Student: The target is a phage tail assembly protein: MSEKKQNKAMQVATSEAVDERVYTLSRPFSFEGKEYTELVLDFDSLSGGDLLSCESQLKTVTDANEFIPMKEISKPYLALVVARAAKVPVELIQNLPAKDFSKVTLRAQNFLLT

The starting antibody Fv is: VH: EVQLVESGGGLIQPGGSLRLSCAASGLTIRGNMLSWVRQAPGKGLEWVSVIIKGDRTYYADSVKGRFTISRDNSKNTLYLQMNSLRAEDTAVYYCARMNQPKDSWGQGTLVTVSS VL: DIQMTQSPSSLSASVGDRVTITCQASQDVEEGLNWYQQKPGKAPKLLIYDADDLQTGVPSRFSGSGSGTDFTFTISSLQPEDIATYYCQQFLGFPWTFGQGTRLEIK

Predicted starting complex, target first:
């Protein structure tokens, strides 16, 4: 059983209000001298302009001739969307442990498909 | 409370057509990703189709070209138009919001394709 | 298409037993796996999403684990109301696919 699952259950037992935007990392994660235990994934605050900016940024970091048929499932695009929602550099998202990276990009995917 | 209510199932001959409806309450069809999932009698679940943001649609290979998912936002209703029906399309058809953790299912409507 | 294979296809256990069901994906689905419960005559109900996250209102005796291609669903202490068929489902890519199901009965 993961430490994250136990921490989530304990937190629910001590609080009636859980912020659903909060993603608890599987373990404390250090990036550029700061330690993170959670990310606040505020997808609902993103504008169409934010998503267009993520698209533009994607083109500068991928092959401009590469066809991306469905951005909603593209990991490079999803990482950019997560980074904007969490107000962190995309490099932080890219350096997360694989499990955490998968979890947060899946949340972004779910957001984009709705 | 979210409710999804399917209708339009029944008995139809092979080669026939049928349109299923899913009336929604407690959610707005326009702002949600919505699916059809079917279950043949005594068998497992099979995803059939989804409609997502911008009315983009995806289909299982087994139904592609024969089934069309759509929605009418003014009636808050999801549809599945089924053409060229085959015996293997016999199933209970569920309307579902499969947008974890948001997960809502109707109780299903039975479609029987038989001579 | 991503094929999902569940094991076992059926099982019988006593109240209070620990029950384990496995699900294997034909290719890497990361954490993109859900577990559904379907009771006879009812629609499926989401229990576990994203491999190991417990749905609100689902008892803590239910849990999930795994990543990539190998996933496990566990009932820590089986209760009479847990009689159902359980399905895994991947949602990493279309078409979304379900495992064939595991029928759970009480001895």
């Amino acid at each position: 059983m993961s430490e994250k699952k136990q921490n989530k259950a304990m937190q629910v037992a001590t609080s009636e209000a859980v912020d659903e935007r909060v993603y608890t990392l599987s373990r404390p994660f250090s990036f550029e001298g700061k330690e993170y235990t959670e990310l606040v994934l505020d997808f609902d605050s993103l504008s169409g302009g934010d998503l267009l900016s993520c698209e533009s940024q994607l083109k500068t970091v991928t092959d401009a001739n590469e066809f991306i048929p469905m951005k909603e499932i593209s990991k490079p695009y999803l990482a950019l969307v997560v980074a904007r929602a969490a107000k962190v550099p995309v490099e932080l998202i890219q350096n997360l442990p694989a499990k955490d990276f998968s979890k947060v990009t899946l949340r972004a995917q779910n957001f984009l498909l709705t | 409370e979210v409710q999804l209510v399917e209708s339009g199932g029944g008995l139809i001959q092979p080669g026939g057509s049928l349109r299923l409806s899913c009336a929604a309450s407690g959610l707005t069809i326009r702002g949600n990703m919505l699916s059809w999932v079917r279950q043949a009698p005594g068998k497992g679940l099979e995803w059939v189709s989804v409609i997502i943001k911008g009315d983009r649609t995806y289909y299982a290979d087994s139904v592609k070209g024969r089934f069309t998912i759509s929605r009418d936002n003014s009636k808050n209703t999801l549809y599945l138009q089924m053409n060229s029906l085959r015996a293997e399309d016999t199933a209970v058809y569920y309307c579902a919001r499969m947008n974890q953790p948001k997960d809502s299912w109707g109780q299903g409507t039975l479609v029987t394709v038989s001579s | 298409d991503i094929q999902m294979t569940q094991s076992p296809s059926s099982l019988s256990a006593s109240v209070g037993d620990r029950v384990t069901i496995t699900c294997q994906a034909s290719q890497d689905v990361e954490e993109g796996l859900n577990w559904y419960q379907q009771k006879p005559g009812k629609a499926p109900k989401l229990l576990i999403y994203d491999a190991d996250d417990l749905q609100t209102g689902v008892p803590s005796r239910f849990s999930g684990s795994g990543s990539g291609t190998d996933f496990t669903f566990t009932i820590s202490s089986l209760q009479p109301e847990d009689i159902a068929t359980y399905y895994c489902q991947q949602f990493l890519g279309f078409p979304w696919t379900f495992g064939q199901g595991t029928r759970l009965e009480i001895k």

Tutor: All structures and binding outcomes here are computed, not measured.

Student: Numbering each chain sequentially, what does heavy Y58W + light D52F do?

Tutor: Heavy Y58 rests against target M70, while light D52 forms salt bridges with target K99 and K103 and hydrogen-bonds to K5. The variant underperforms in silico, with no reliable pose. Losing the salt bridges may hurt, though either substitution could be responsible.

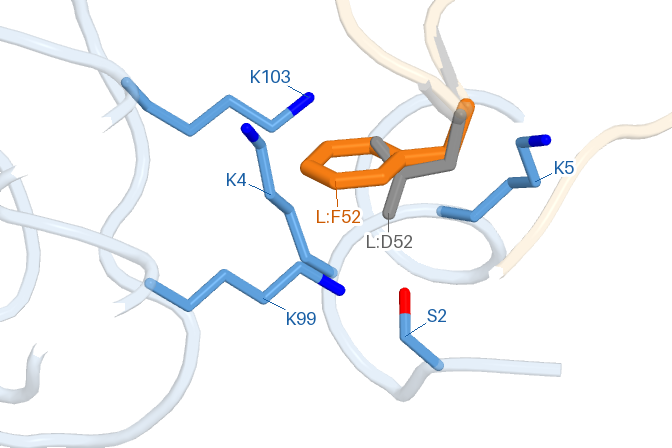
Light D52F near target K5, K99 and K103, with the old side chain gray, the new one orange and target residues blue. These views use one predicted model apiece and draw its polar contacts as dashes; some don't hold up in repeat predictions, and the text doesn't count them.

Student: And heavy N99T + light L92Y?

Tutor: Heavy N99 hydrogen-bonds to target N110 and contacts T114; light L92 grazes target I73 and L106. Predicted affinity is lower, and the placement is uncertain. Threonine may be too short for that bond, or tyrosine too bulky.

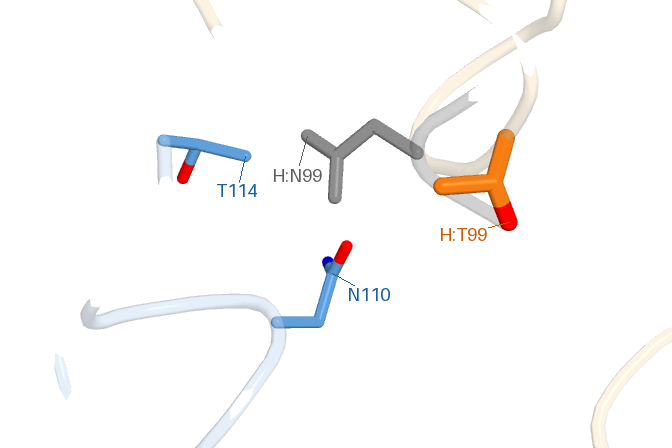
Heavy N99T near target N110 and T114.

Student: What about heavy I29R?

Tutor: Heavy I29 has no stable target contact. The substitution is predicted to boost binding and joins the parent sequence. Arginine makes no stable contact either, but heavy R30 gains a salt bridge with target D44, and heavy M33 reaches target T114. The effect is probably indirect, through the CDR-H1 loop.

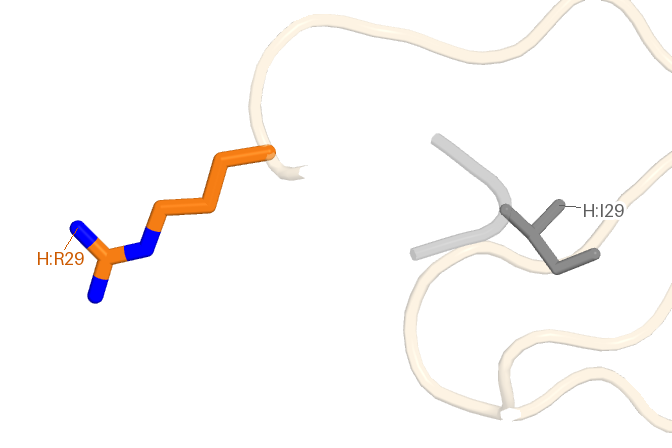
Heavy I29R, with no target residue close enough to draw.

Student: How does light D52K + G93Y fare?

Tutor: Light D52 pairs with target K99 and K103, whereas light G93 has no lasting partner. This variant scores far below the parent sequence and cannot be placed confidently. A lysine facing two lysines plausibly causes repulsion, although the tyrosine may contribute.

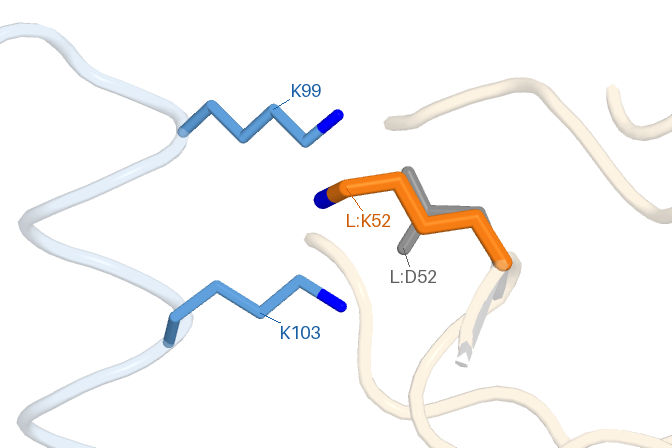
Light D52K near target K99 and K103.

Student: What happens with heavy N99H?

Tutor: In the current parent sequence, heavy N99 lies against target T114. Predicted affinity is about the same, so asparagine stays. Histidine keeps that contact, and heavy R30 and N32 also reach T114, apparently without net benefit.

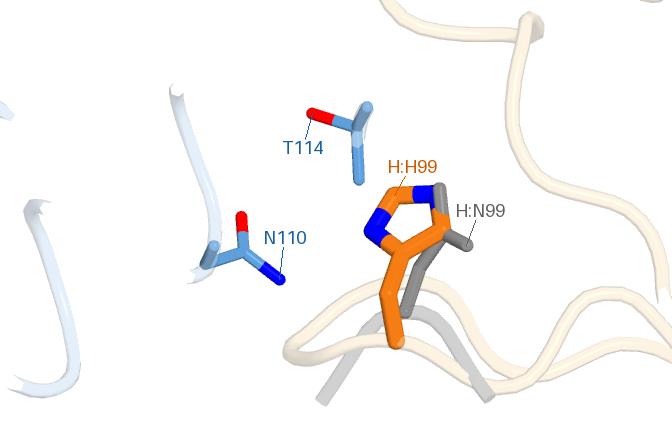
Heavy N99H near target N110 and T114.

Student: And heavy K53Y + light L92D?

Tutor: Heavy K53 shares a backbone hydrogen bond with target L113 and contacts T114. Light L92 skims target I73, K75, L106 and Q109. The pair is predicted to diminish binding sharply, leaving no dependable pose. The ring might crowd the target's tail, or aspartate might sit poorly beside hydrophobic residues.

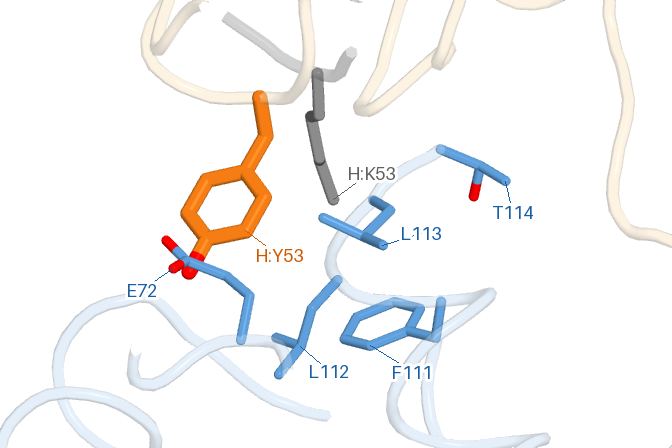
Heavy K53Y near target E72, L113 and T114.

Student: What does light D52L + F91R do?

Tutor: Light D52 bridges to target K99 and K103; light F91 leans on target L106 and makes a backbone hydrogen bond with Q109. The variant is predicted to bind far more weakly, and its pose is unresolved. Removing an acid beside lysines and putting a charge against leucine both look costly. All three replacements of light D52 fare badly, but none comes alone.

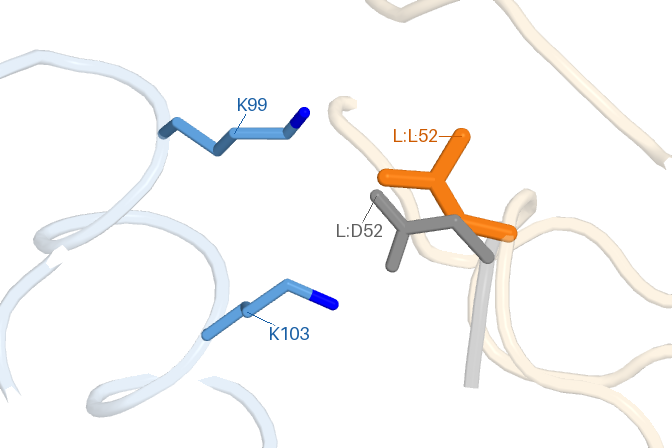
Light D52L near target K99 and K103.

Student: How about light E31W + W96Y?

Tutor: Light E31 contacts target S102, including a backbone hydrogen bond, and light W96 has no consistent contact. The pair outperforms the parent sequence in silico by a wide margin and is carried forward. Light W31 keeps the bond and spreads across target A98, K99, S102 and K103, while light Y96 just brushes target L113. The pose shifts: light L92 gains a backbone hydrogen bond with target Q109, and light F94 trades target M70 for L113. The broad ring probably suits the helix surface and the lysines' hydrocarbon stems, though neither substitution is isolated.

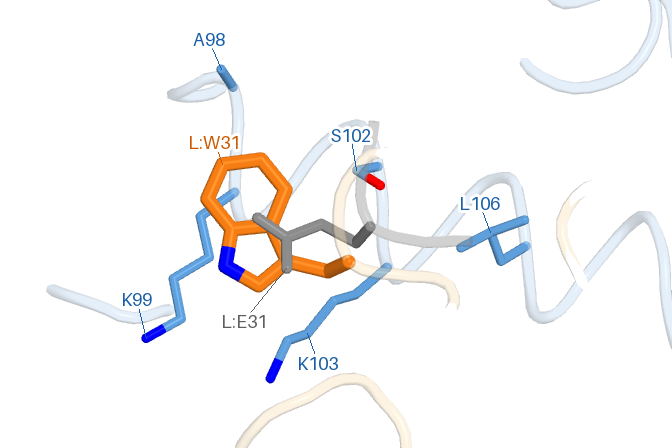
Light E31W near target A98, K99, S102, K103 and L106.

Student: And heavy R29V + light W31D?

Tutor: Heavy R29 now lightly touches target D44, and light W31 covers that helical patch. Predicted affinity is much lower. Valine has no stable contact. Aspartate bridges to target K99 and hydrogen-bonds to S102, but gives up A98 and K103. As the pose moves, light E30 loses target S102 and light L92 its bond to Q109. A salt bridge seemingly cannot make up for these losses.

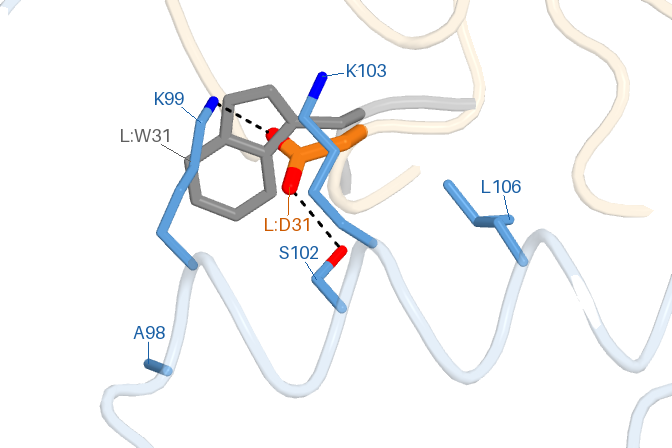
Light W31D near target A98, K99, S102 and K103.

Student: What about heavy R29F + light W31L?

Tutor: These replace the same arginine near target D44 and tryptophan over the helix. The variant scores below the parent sequence. Phenylalanine finds no steady partner, and leucine contacts target K99, S102 and K103 but misses A98. The pose shifts, restoring light F94's contact with target M70 but breaking the Q109 bond. Leucine may cover too little, although losing arginine could also matter.

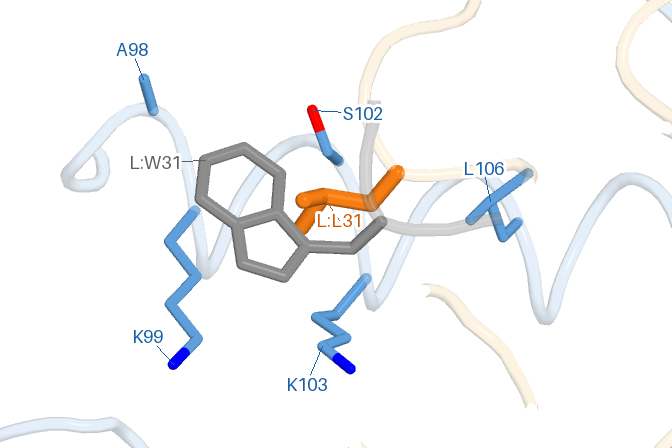
Light W31L near target A98, K99, S102 and K103.

Student: How does heavy R29G + light G32I compare?

Tutor: Heavy R29 grazes target D44, and light G32 grazes target L106. The variant is predicted to bind more weakly. The new glycine has no stable contact, while isoleucine packs against L106. However, the pose moves, costing heavy M33's contact with target L113 and the backbone bonds to target S102 and Q109. Isoleucine may be too large, or glycine may loosen CDR-H1.

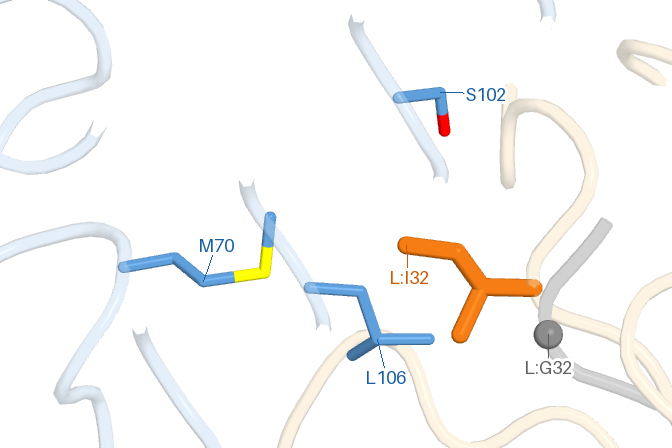
Light G32I near target M70, S102 and L106.

Student: And heavy M33K + light W31F?

Tutor: Heavy M33 sits against target L113 and T114; light W31 spans target A98, K99, S102 and K103. This pair underperforms in silico. Lysine keeps L113 and hydrogen-bonds to target N110, but loses T114. Phenylalanine loses A98 and the S102 backbone bond. Reduced packing at either site could explain the drop.

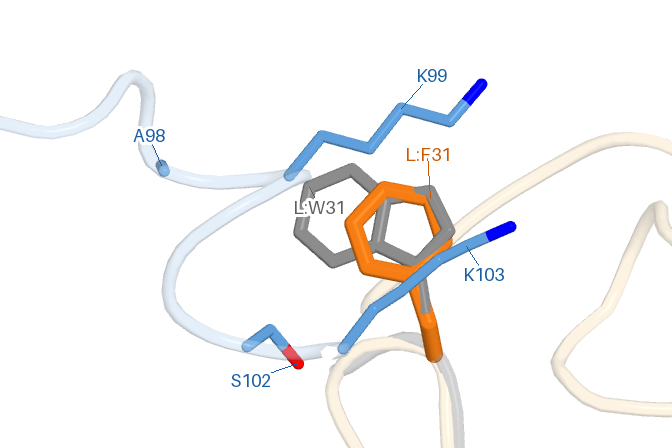
Light W31F near target A98, K99, S102 and K103.

Student: What does light E30L do?

Tutor: Light E30 forms a salt bridge with target K75 and both touches and hydrogen-bonds to S102. The variant scores far below the parent sequence. Leucine only skims both residues. Since this substitution comes alone, it is good evidence that the glutamate's polar contacts matter.

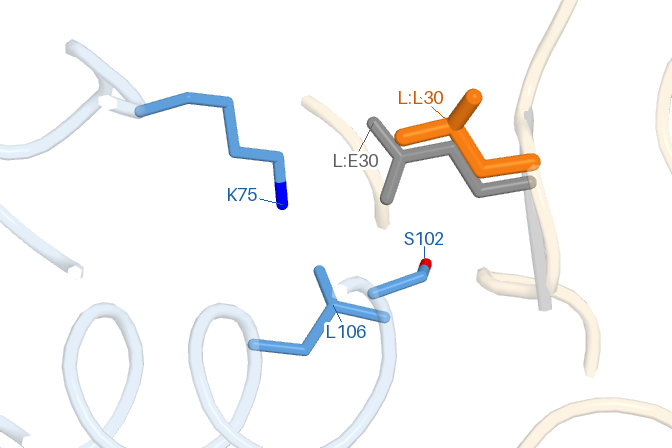
Light E30L near target K75, S102 and L106.

Student: How about light G32A + G93E?

Tutor: Light G32 scarcely reaches target L106, and light G93 has no stable contact. The variant is predicted to bind more tightly and becomes the parent sequence. Alanine packs against L106 and heavy R30 gains target T114, although light W31 loses its backbone bond to target S102. A methyl group may fill a gap that isoleucine overfills. Glutamate finds no steady partner, so the contacts do not reveal its contribution.

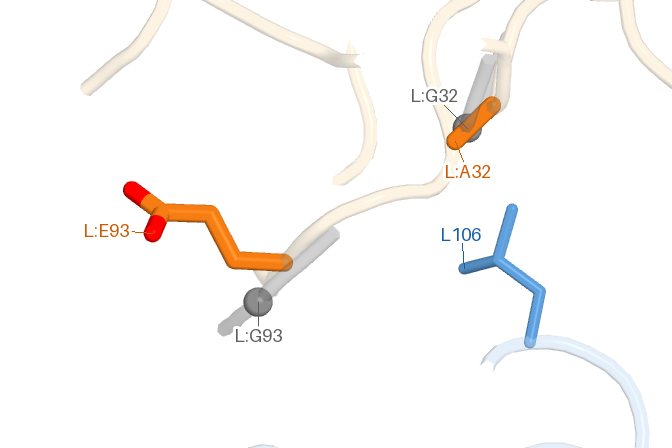
Light G32A + G93E, with target L106.

Student: And heavy N32D + light F94W?

Tutor: Heavy N32 hydrogen-bonds to the backbone of target T114, and light F94 rests on target M70 and L113. Predicted affinity is lower. Both replacements only brush those partners, and heavy R30 loses target D44, F111 and T114. Aspartate lacks asparagine's hydrogen-bond donor, and tryptophan may fit poorly; either could be the cause.

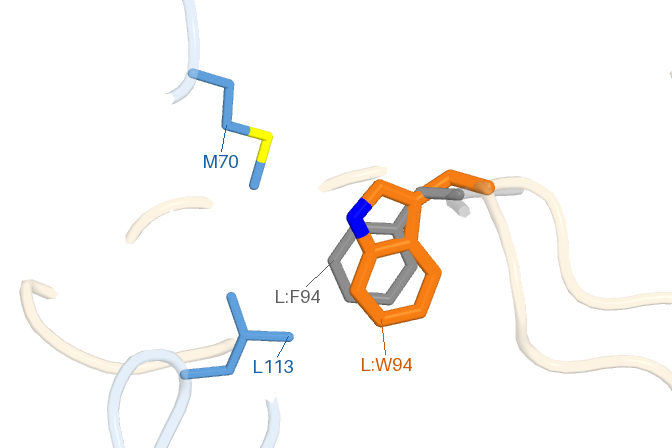
Light F94W near target M70 and L113.

Student: Which design is best overall?

Tutor: The one carrying heavy I29R and light E31W + G32A + G93E + W96Y. It scores far above the start and has a confidently modelled interface: VH: EVQLVESGGGLIQPGGSLRLSCAASGLTRRGNMLSWVRQAPGKGLEWVSVIIKGDRTYYADSVKGRFTISRDNSKNTLYLQMNSLRAEDTAVYYCARMNQPKDSWGQGTLVTVSS VL: DIQMTQSPSSLSASVGDRVTITCQASQDVEWALNWYQQKPGKAPKLLIYDADDLQTGVPSRFSGSGSGTDFTFTISSLQPEDIATYYCQQFLEFPYTFGQGTRLEIK

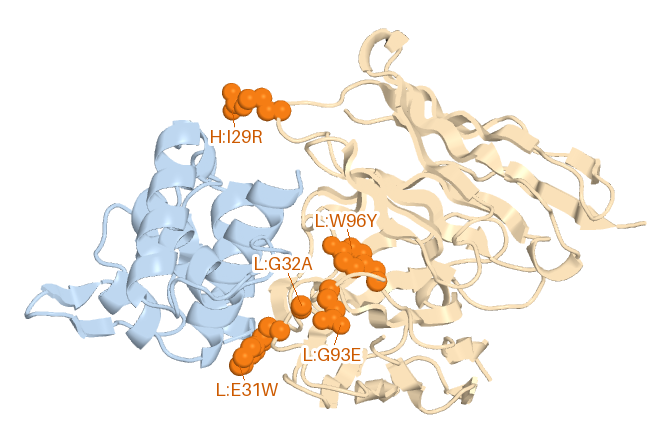
The final complex, with the target pale blue, the binder pale orange and side chains that differ from the start as orange spheres.

Student: What does this target want from a binder?

Tutor: The predictions favor complementary charges: light E30 against target K75, light D52 and D53 by the target's K99/K103 patch, and heavy R29 and R30 against target D44. Heavy R56 and K102 also pair with target E72 and E20, though neither is tested.

They also favor well-fitted hydrophobic groups: a broad ring at light 31 over the target's A98–K103 stretch, a small side chain at light 32 beside light F91 on target L106, and light F94 and heavy M33 on target L113. Heavy N32, K53 and N99 supply hydrogen bonds to the target's C-terminal segment.

They disfavor removing the acids at light 30 and 52, shrinking light 31, adding bulk at light 32 or 94, and putting charges against hydrophobic patches. The case for light E30 is clearest, because the other warnings rest on paired substitutions.